# A nanobody against a cyanobacterial DUF4157 domain-containing protein

Target sequence: MPLVRSLRQAGYTVLFAKPPVQGAYGATNARKKMVWLAPITVELGIARQALIHEAVHAAQGCPKGKLTTIGWSYGLLPVVEREMKGVLYRNYPHAKHDVEREAFMMQGHPKAFELIAAALKQRCR

Starting nanobody, numbered sequentially like the target: QVQLVETGGGLVQPGGSLRLSCAASGFTFSNYIFGWARQVPGKGLEWVSYINLNDKAFYQDSVKGRFTISRDNAKSTVYLQMNSLKPEDTAVYYCATRNGFLVGSRPVYSWGQGTQVTVSS

This is the structural model for those sequences.
């Protein structure tokens, strides 16, 4: 899977295992350069979206381990924008929304893998 | 706002059948994963069945072969067909859903109010 290769080339260990946070679908520890993807995501049919979400955080955490925005800007369909805003409001009340928004935004982008790979290559040198 | 309303519960004799319905509103139905859970009296909540975005269904071992989950995107409704019902199937049944297209690091489910199923002579 090309995104996993891009993560590894950027120095990340990618684990297909339960994340350290109970019940999570995925996790990124940018300081330790570790990414988890829970096996249940395959059964649920959400493995691609979960991996994209964590890979964006992996890129955001380069080079120093603190998550900062990549700076992507593109238009979303109004229905997708409303869904994303609802998820951010309900599920991420204490998080930096600009950081989380980028991870959700890429899940529907036709060039998500290319954009994330480029961000990893540029930021994780 | 995600809203789920269950109907179709009731009293049925052992060996009988019921079909539960879960009407969904407030979201794009086809983008969501759905499941059924039940609360057995005096016990905790347990998952019964779920259906993923590709319409693949999964079942708890105790209901496999007797229960069928399905969904109708045109009616924004999820069904649980329950056949060969046993007294141990007596529970409050809850419909649950989550976004299958916008996936975060943690699961977040929305739940219905539940419908009672009682299997008794």
């Amino acid at each position: 899977m090309p995104l996993v290769r891009s993560l590894r080339q950027a120095g990340y260990t990618v684990l297909f295992a339960k994340p350290p946070v109970q019940g999570a679908y995925g996790a990124t520890n940018a300081r330790k350069k570790m990414v988890w993807l829970a096996p249940i995501t395959v059964e649920l049919g959400i493995a691609r979206q979960a991996l994209i979400h964590e890979a964006v955080h992996a890129a955001q955490g380069c080079p120093k381990g603190k998550l900062t925005t990549i700076g992507w800007s593109y238009g979303l369909l109004p229905v997708v924008e409303r869904e994303m805003k609802g998820v951010l409001y309900r599920n991420y009340p204490h998080a930096k929304h600009d950081v989380e928004r980028e991870a959700f935004m890429m899940q529907g982008h036709p060039k998500a893998f290319e954009l994330i790979a480029a961000a990893l290559k540029q930021r994780c040198r | 706002q995600v809203q789920l309303v269950e109907t179709g519960g009731g009293l049925v004799q052992p060996g009988g059948s019921l079909r539960l319905s879960c009407a969904a509103s407030g979201f794009t139905f086809s983008n969501y994963i759905f499941g059924w859970a039940r609360q057995v009296p005096g016990k905790g909540l347990e998952w019964v069945s779920y259906i993923n975005l590709n319409d693949k269904a999964f079942y708890q071992d105790s209901v496999k072969g007797r229960f069928t989950i399905s969904r109708d995107n045109a009616k924004s409704t999820v069904y649980l067909q329950m056949n060969s019902l046993k007294p141990e199937d007596t529970a409050v049944y809850y419909c649950a859903t989550r976004n299958g297209f916008l996936v975060g690091s943690r699961p977040v489910y929305s739940w219905g109010q539940g419908t009672q199923v009682t299997v008794s002579s």

Every structure and binding outcome here was predicted by computer, and none was measured in the laboratory.

## CDR3 and its neighbours

The first round made R98I and G100Y in the nanobody's CDR3. R98 had packed against and hydrogen-bonded to target Y25, while G100 reached target Q49 through its backbone. Predicted binding was stronger, and this became the working design. I98 only grazed Y25, but Y100 kept the backbone bond, added a side-chain bond to Q49, and packed on Q49 and target I46. Binder L102 also gained a backbone bond to target Q107, while binder I33 and N52 eased off target L44. The added contacts may have helped, though neither replacement was tested alone.

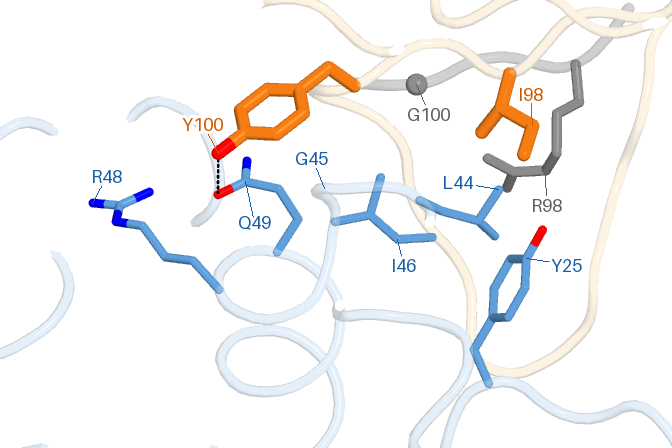
G100Y and R98I near target Y25, I46 and Q49, with old side chains in gray, new ones in orange and target residues in blue. Throughout, dashed lines are the polar contacts of just the one model drawn; the text counts only contacts that most of the models share.

Next came N99R and P107D, where the asparagine had hydrogen-bonded to target E83 and the proline had rested on target G23 and Y25. Computed binding fell sharply, and the pair was discarded. No reliable complex emerged, so there were no new contacts to read. Arginine may have been too long, or the loop may have needed proline's rigidity.

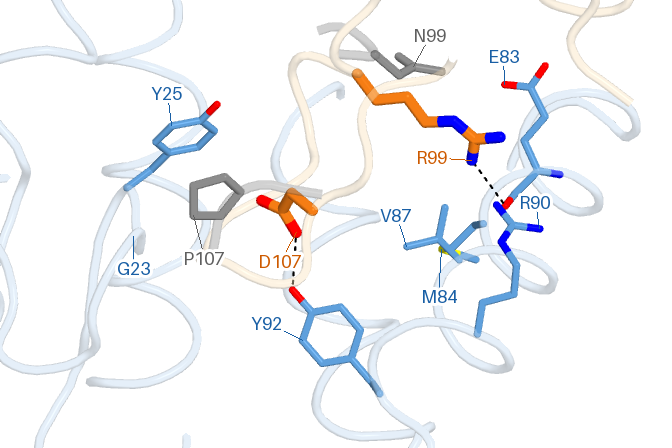
P107D and N99R with target G23, Y25 and E83.

Round three combined F58Y, at a CDR2 residue packed against target E43, with Y100V, at the tyrosine lying on target I46 and Q49. The variant underperformed in silico and was dropped. Y58 added a hydrogen bond to the E43 backbone. V100 still touched I46 but held Q49 only through its backbone, and binder L102 lost its bond to target Q107. Those losses perhaps outweighed the gain.

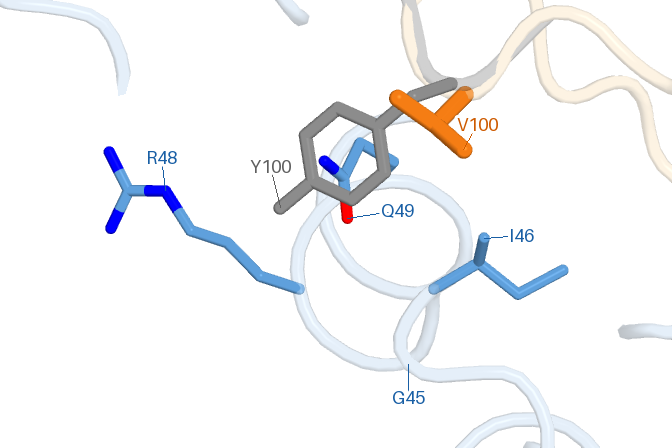
Y100V beside target I46 and Q49.

G104I and Y109I followed. The glycine had lightly brushed target Y25, H53, Y92 and F104, and the tyrosine had hydrogen-bonded to target Y25. Predicted binding was much weaker, so neither was kept. The nanobody could not be placed with confidence. A glycine with so many close neighbours plausibly left no room for a branched side chain, although losing the tyrosine's bond could also have mattered.

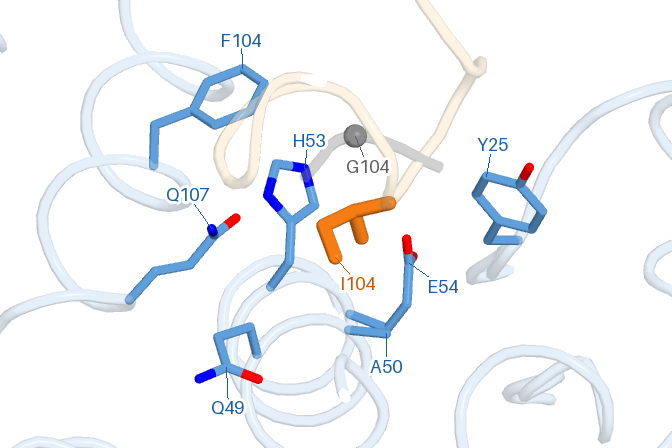
G104I among target Y25, H53 and F104.

The fifth round tried L102S and P107G. The leucine had packed on target E83, M84 and F104, and the proline on target G23 and Y25. This variant underperformed badly in silico and was set aside. Its binding position was uncertain, perhaps because both replacements removed nonpolar surface and glycine also loosened the loop.

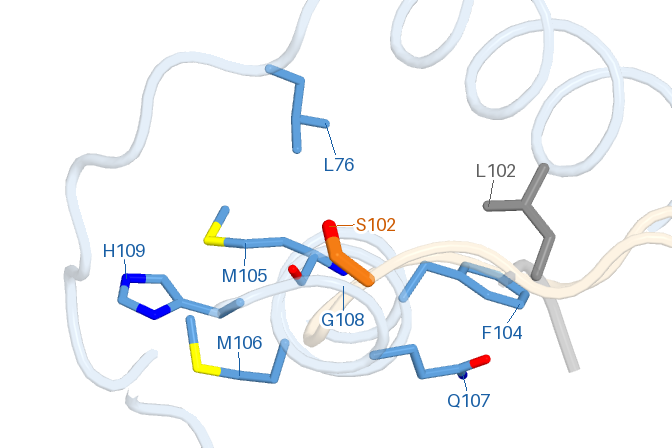
L102S laid onto the earlier design's pose, near target F104, Q107 and G108.

## The CDR loops around target E83 and E43

Round six paired Y32R in CDR1 with F101L in CDR3. By then Y32 made only glancing contact with target E83, and F101 packed on target G108. Computed binding went up, and both replacements entered the working design. R32 formed a salt bridge with E83, L101 sat loosely among target Q49, V80, F104, Q107 and G108, and binder V108 gained packing on target V87. Charge pairing was an appealing explanation, but the smaller residue at 101 may equally have let the loop settle.

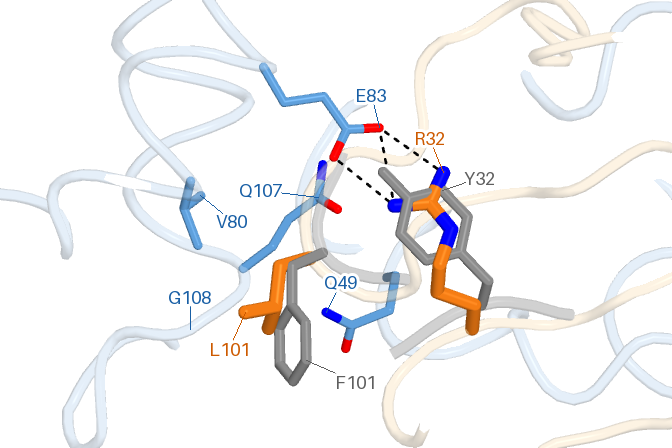
F101L and Y32R with target V80, E83 and G108.

N52L and Y100R came next, replacing an asparagine at the fringe of target E43 and L44 and the tyrosine on target I46 and Q49. Predicted binding weakened, and the working design stood. L52 packed on L44, but R100 touched only I46, losing even the backbone bond to Q49, and binder L102 came away from target V80. Giving up Q49 was one possible cost.

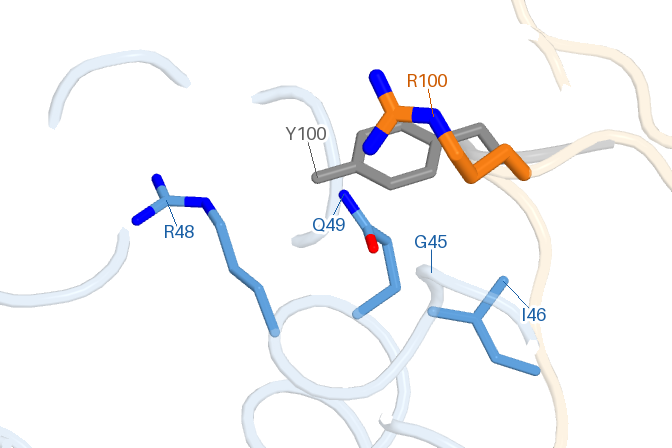
Y100R beside target I46, R48 and Q49.

In round eight the replacements were V103W and P107Q. The valine had nestled against target Y25, I46, Q49 and A50, its backbone bonded to target H53 and Q107, while the proline lay on target G23 and Y25. Computed binding dropped steeply, and the pair was rejected. No dependable arrangement was found. Tryptophan probably overfilled the valine's niche, though the loss of proline confounded that reading.

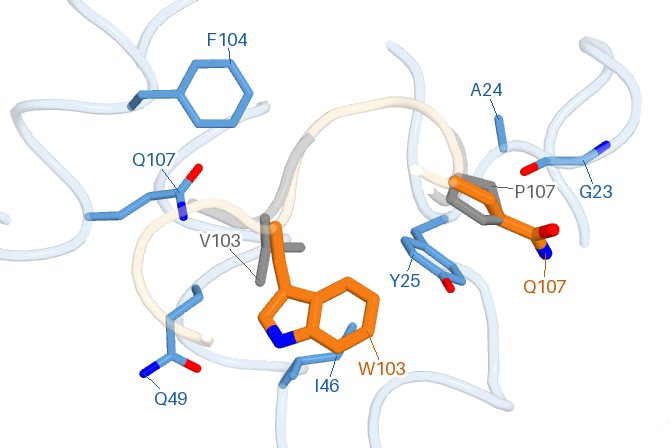
V103W and P107Q with target G23, Y25, I46 and Q49.

F58N and L102W then changed the ring on target E43 and the leucine set against target V80, E83, M84 and F104. The result fell far short of the working design in silico and was not retained. With no trustworthy pose, I could only suspect that tryptophan was too bulky for the leucine's site, or that the ring at 58 was missed.

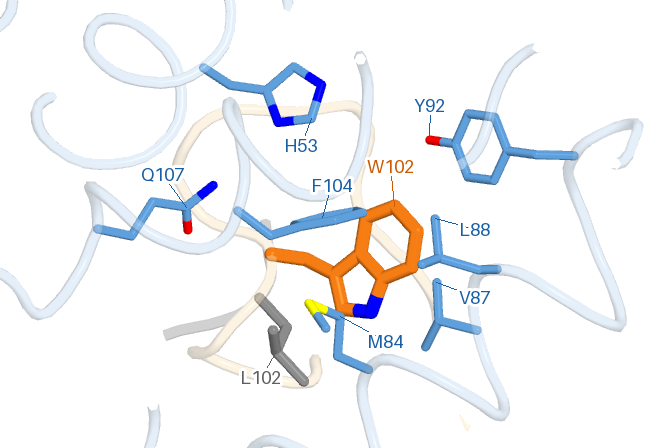
L102W laid onto the earlier design's pose, among target M84, V87 and F104.

Round ten made R32K, at the salt bridge to target E83, and G104M, at the glycine skirting target Y25, H53, Y92 and F104. Predicted binding was far weaker, and both were left behind. The complex again had no well-defined geometry. Since lysine preserved the charge, crowding by methionine seemed the likelier cause, consistent with G104I.

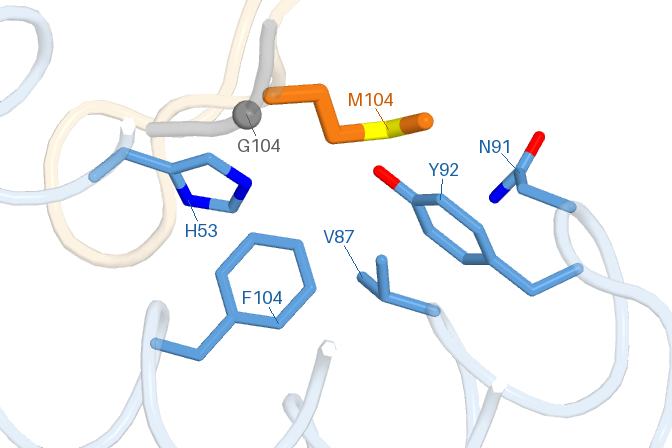
G104M near target H53, Y92 and F104.

The following round stayed in CDR2 with N52L and F58I, where the asparagine had grazed target E43 and L44 and the phenylalanine had packed on E43. Computed binding went down a long way, leaving the working design unchanged. Yet L52 packed on L44, I58 still met E43, and the only contact lost elsewhere was between binder L102 and target V80. The contacts did not explain so large a fall.

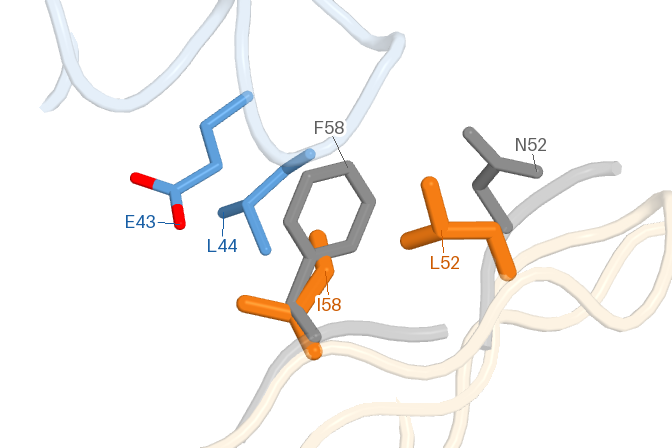
N52L and F58I against target E43 and L44.

## Along the CDR3 loop

Round twelve introduced L102Y and R106N. The leucine had lain on target V80, E83, M84 and F104, whereas the arginine only skimmed target V21, A24 and Y25. The variant underperformed heavily in silico and went no further. It yielded no credible pose. Because R106 contributed little contact, the aromatic ring at 102 was the more natural suspect.

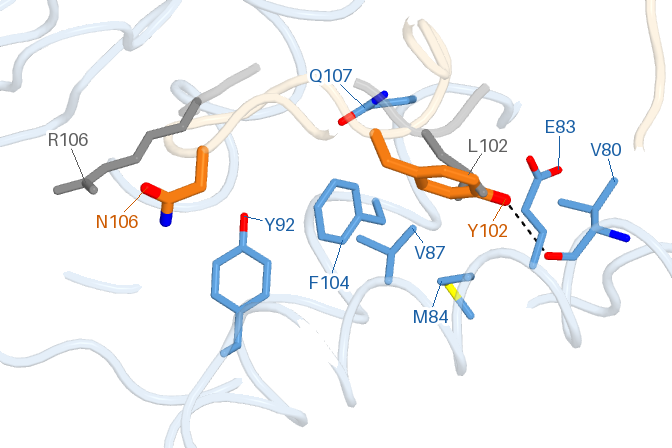
L102Y and R106N, with target V80, E83, M84 and F104.

Y100G and V108P were then tried together, removing the tyrosine from target I46 and Q49 and the valine from target V87 and N91. Predicted binding became much weaker, and the variant was abandoned. G100 kept only the backbone bond to Q49, and P108 scarcely reached N91. Binder I33 and N52 returned to target L44, but binder N99 lost packing on target E83, and binder L102 lost target V80 and Q107. Proline may have distorted the loop's backbone.

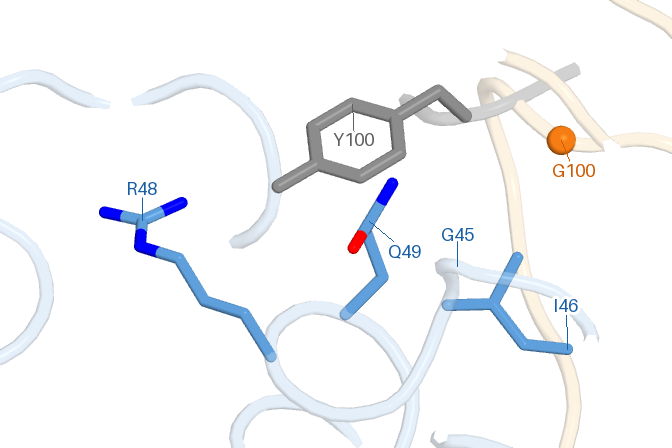
Y100G beside target G45, I46 and Q49.

Round fourteen combined Y100G with R32Y, replacing the same tyrosine on target I46 and Q49 and the arginine paired with target E83. Computed binding was essentially unchanged, and the working design was retained. Y32 merely brushed E83, G100 kept its backbone bond, and the surrounding contacts shifted as in the previous round. This suggested that neither the salt bridge nor the ring at 100 was essential, and pointed to V108P as the main liability in round thirteen.

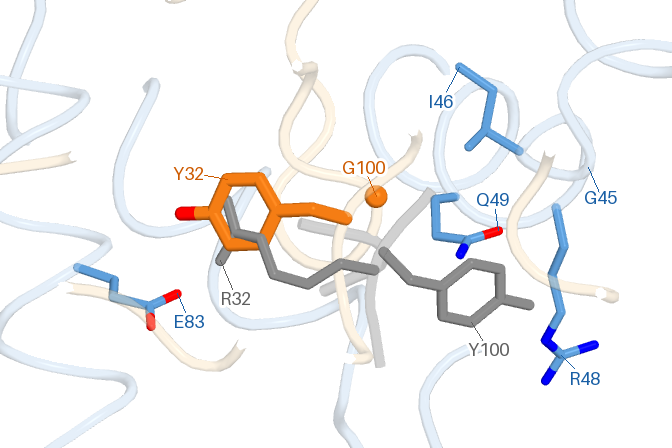
Y100G and R32Y with target I46, Q49 and E83.

F58N was next paired with S105G. The phenylalanine had packed on target E43, while the serine had made backbone-to-backbone bonds with target Y25 and G26 and a hydrogen bond to target E54. Predicted binding was far weaker, and the pair was dropped. No convincing complex formed in the model. Glycine lacks the hydroxyl suited to E54 and may have loosened the backbone pairing, but F58N could have shared the blame.

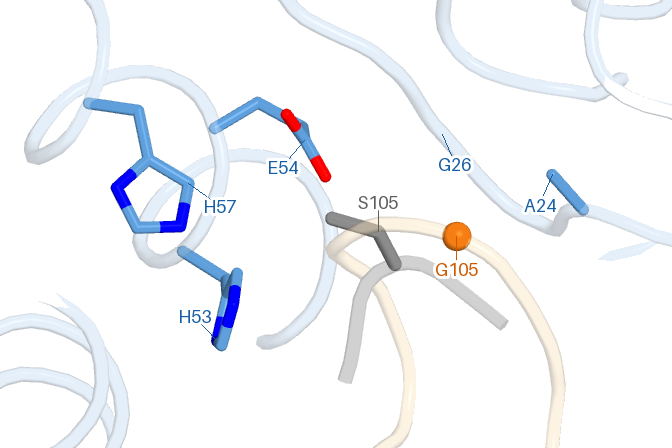
S105G near target G26, H53 and E54.

Round sixteen changed adjacent leucines with L101R and L102V. L101 had loosely contacted target Q49, V80, F104, Q107 and G108, and L102 had packed on target V80, E83, M84 and F104. Computed binding went down markedly, so both leucines stayed. R101 packed on V80, while V102 met M84, F104 and target V87 but lost V80, E83 and the backbone bond to Q107. Binder Y100 also lost its side-chain bond to Q49. Valine may have been too short, or the new charge poorly suited to a nonpolar neighbour.

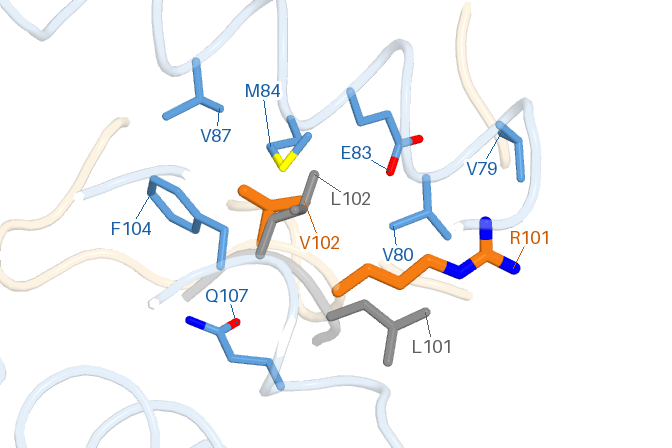
L102V and L101R among target V80, E83, M84, V87 and F104.

## CDR1 and the target-facing side of CDR3

N31Y and V108K came next. The asparagine had no consistent target contact, and the valine packed on target V87 and N91. This variant outperformed the working design in silico and took its place. Y31 packed on target L77 and V80, while K108 kept N91 alone. Binder W47 reached target L44, binder Y50 reached target G45, and binder R106 bonded to the backbone of target Q22. Meanwhile binder F58 left target E43, and binder Y100 lost I46 and its side-chain bond to Q49. Covering a fresh hydrophobic patch with Y31 plausibly helped, though its effect was not isolated.

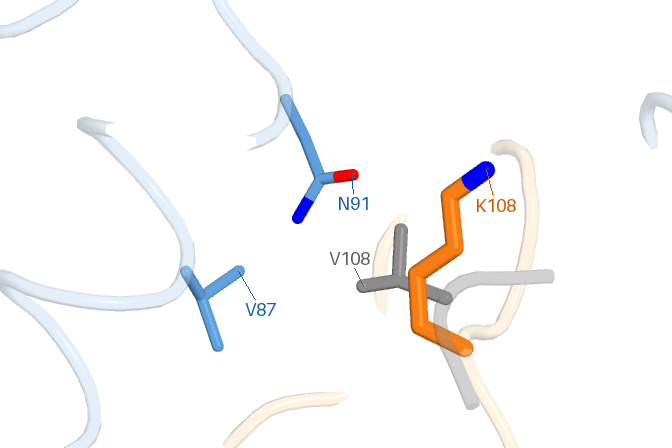
V108K beside target V87 and N91.

Round eighteen made V103F and S105L. The valine had packed on target I46, Q49 and A50, and the serine had bonded to target Y25, G26 and E54. Predicted binding was much weaker, and neither was adopted. The pose could not be established. Both side chains were probably too large, and leucine could offer E54 no hydrogen bond.

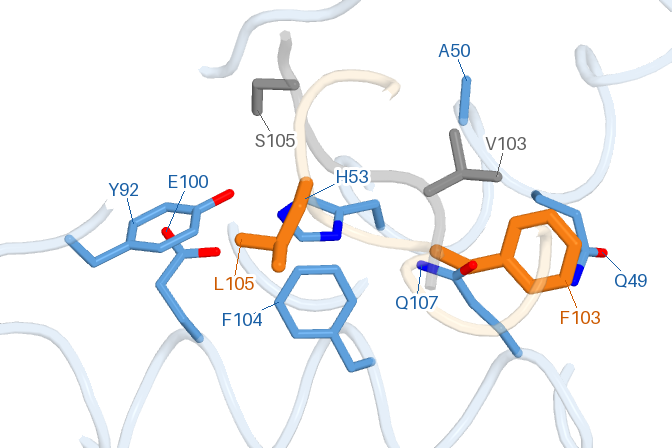
V103F and S105L laid onto the earlier design's pose, near target Q49, A50 and H53.

## The whole interface

The best design came from round seventeen and carried N31Y, Y32R, R98I, G100Y, F101L and V108K. Its predicted binding was far stronger than that of the starting nanobody, and its interface was modelled with confidence.

Final sequence: QVQLVETGGGLVQPGGSLRLSCAASGFTFSYRIFGWARQVPGKGLEWVSYINLNDKAFYQDSVKGRFTISRDNAKSTVYLQMNSLKPEDTAVYYCATINYLLVGSRPKYSWGQGTQVTVSS

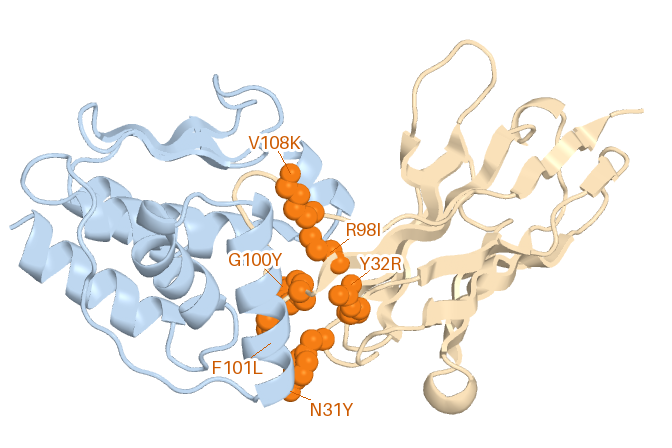
The whole final complex, with the target in pale blue, the binder in pale orange and side chains that differ from the start as orange spheres.

The predictions favor a closely fitted CDR3 core. On the binder, that means leucine at 102 against target E83, M84 and F104, a compact valine at 103 against target I46, Q49 and A50, glycine at 104, serine at 105 bonding to target Y25, G26 and E54, and proline at 107 on target Y25. Every variant that altered this core had much weaker predicted binding, although each carried two replacements, so the individual preferences remain inferences.

Around the core, the predictions favor an aromatic residue at binder 31 over target L77 and V80, leucine at 101 near V80, asparagine at 99 bonding to target E83, and a backbone bond from 100 to target Q49. Arginine at 32 complements E83 but appears dispensable, and lysine suits 108 beside target N91. Binder W47 and Y50 cover target L44, and F58 is safest left alone, since every variant that changed it underperformed in silico. The things to avoid are extra bulk at binder 102 through 105, shrinking 102 or 105, removing the proline at 107, and introducing one at 108.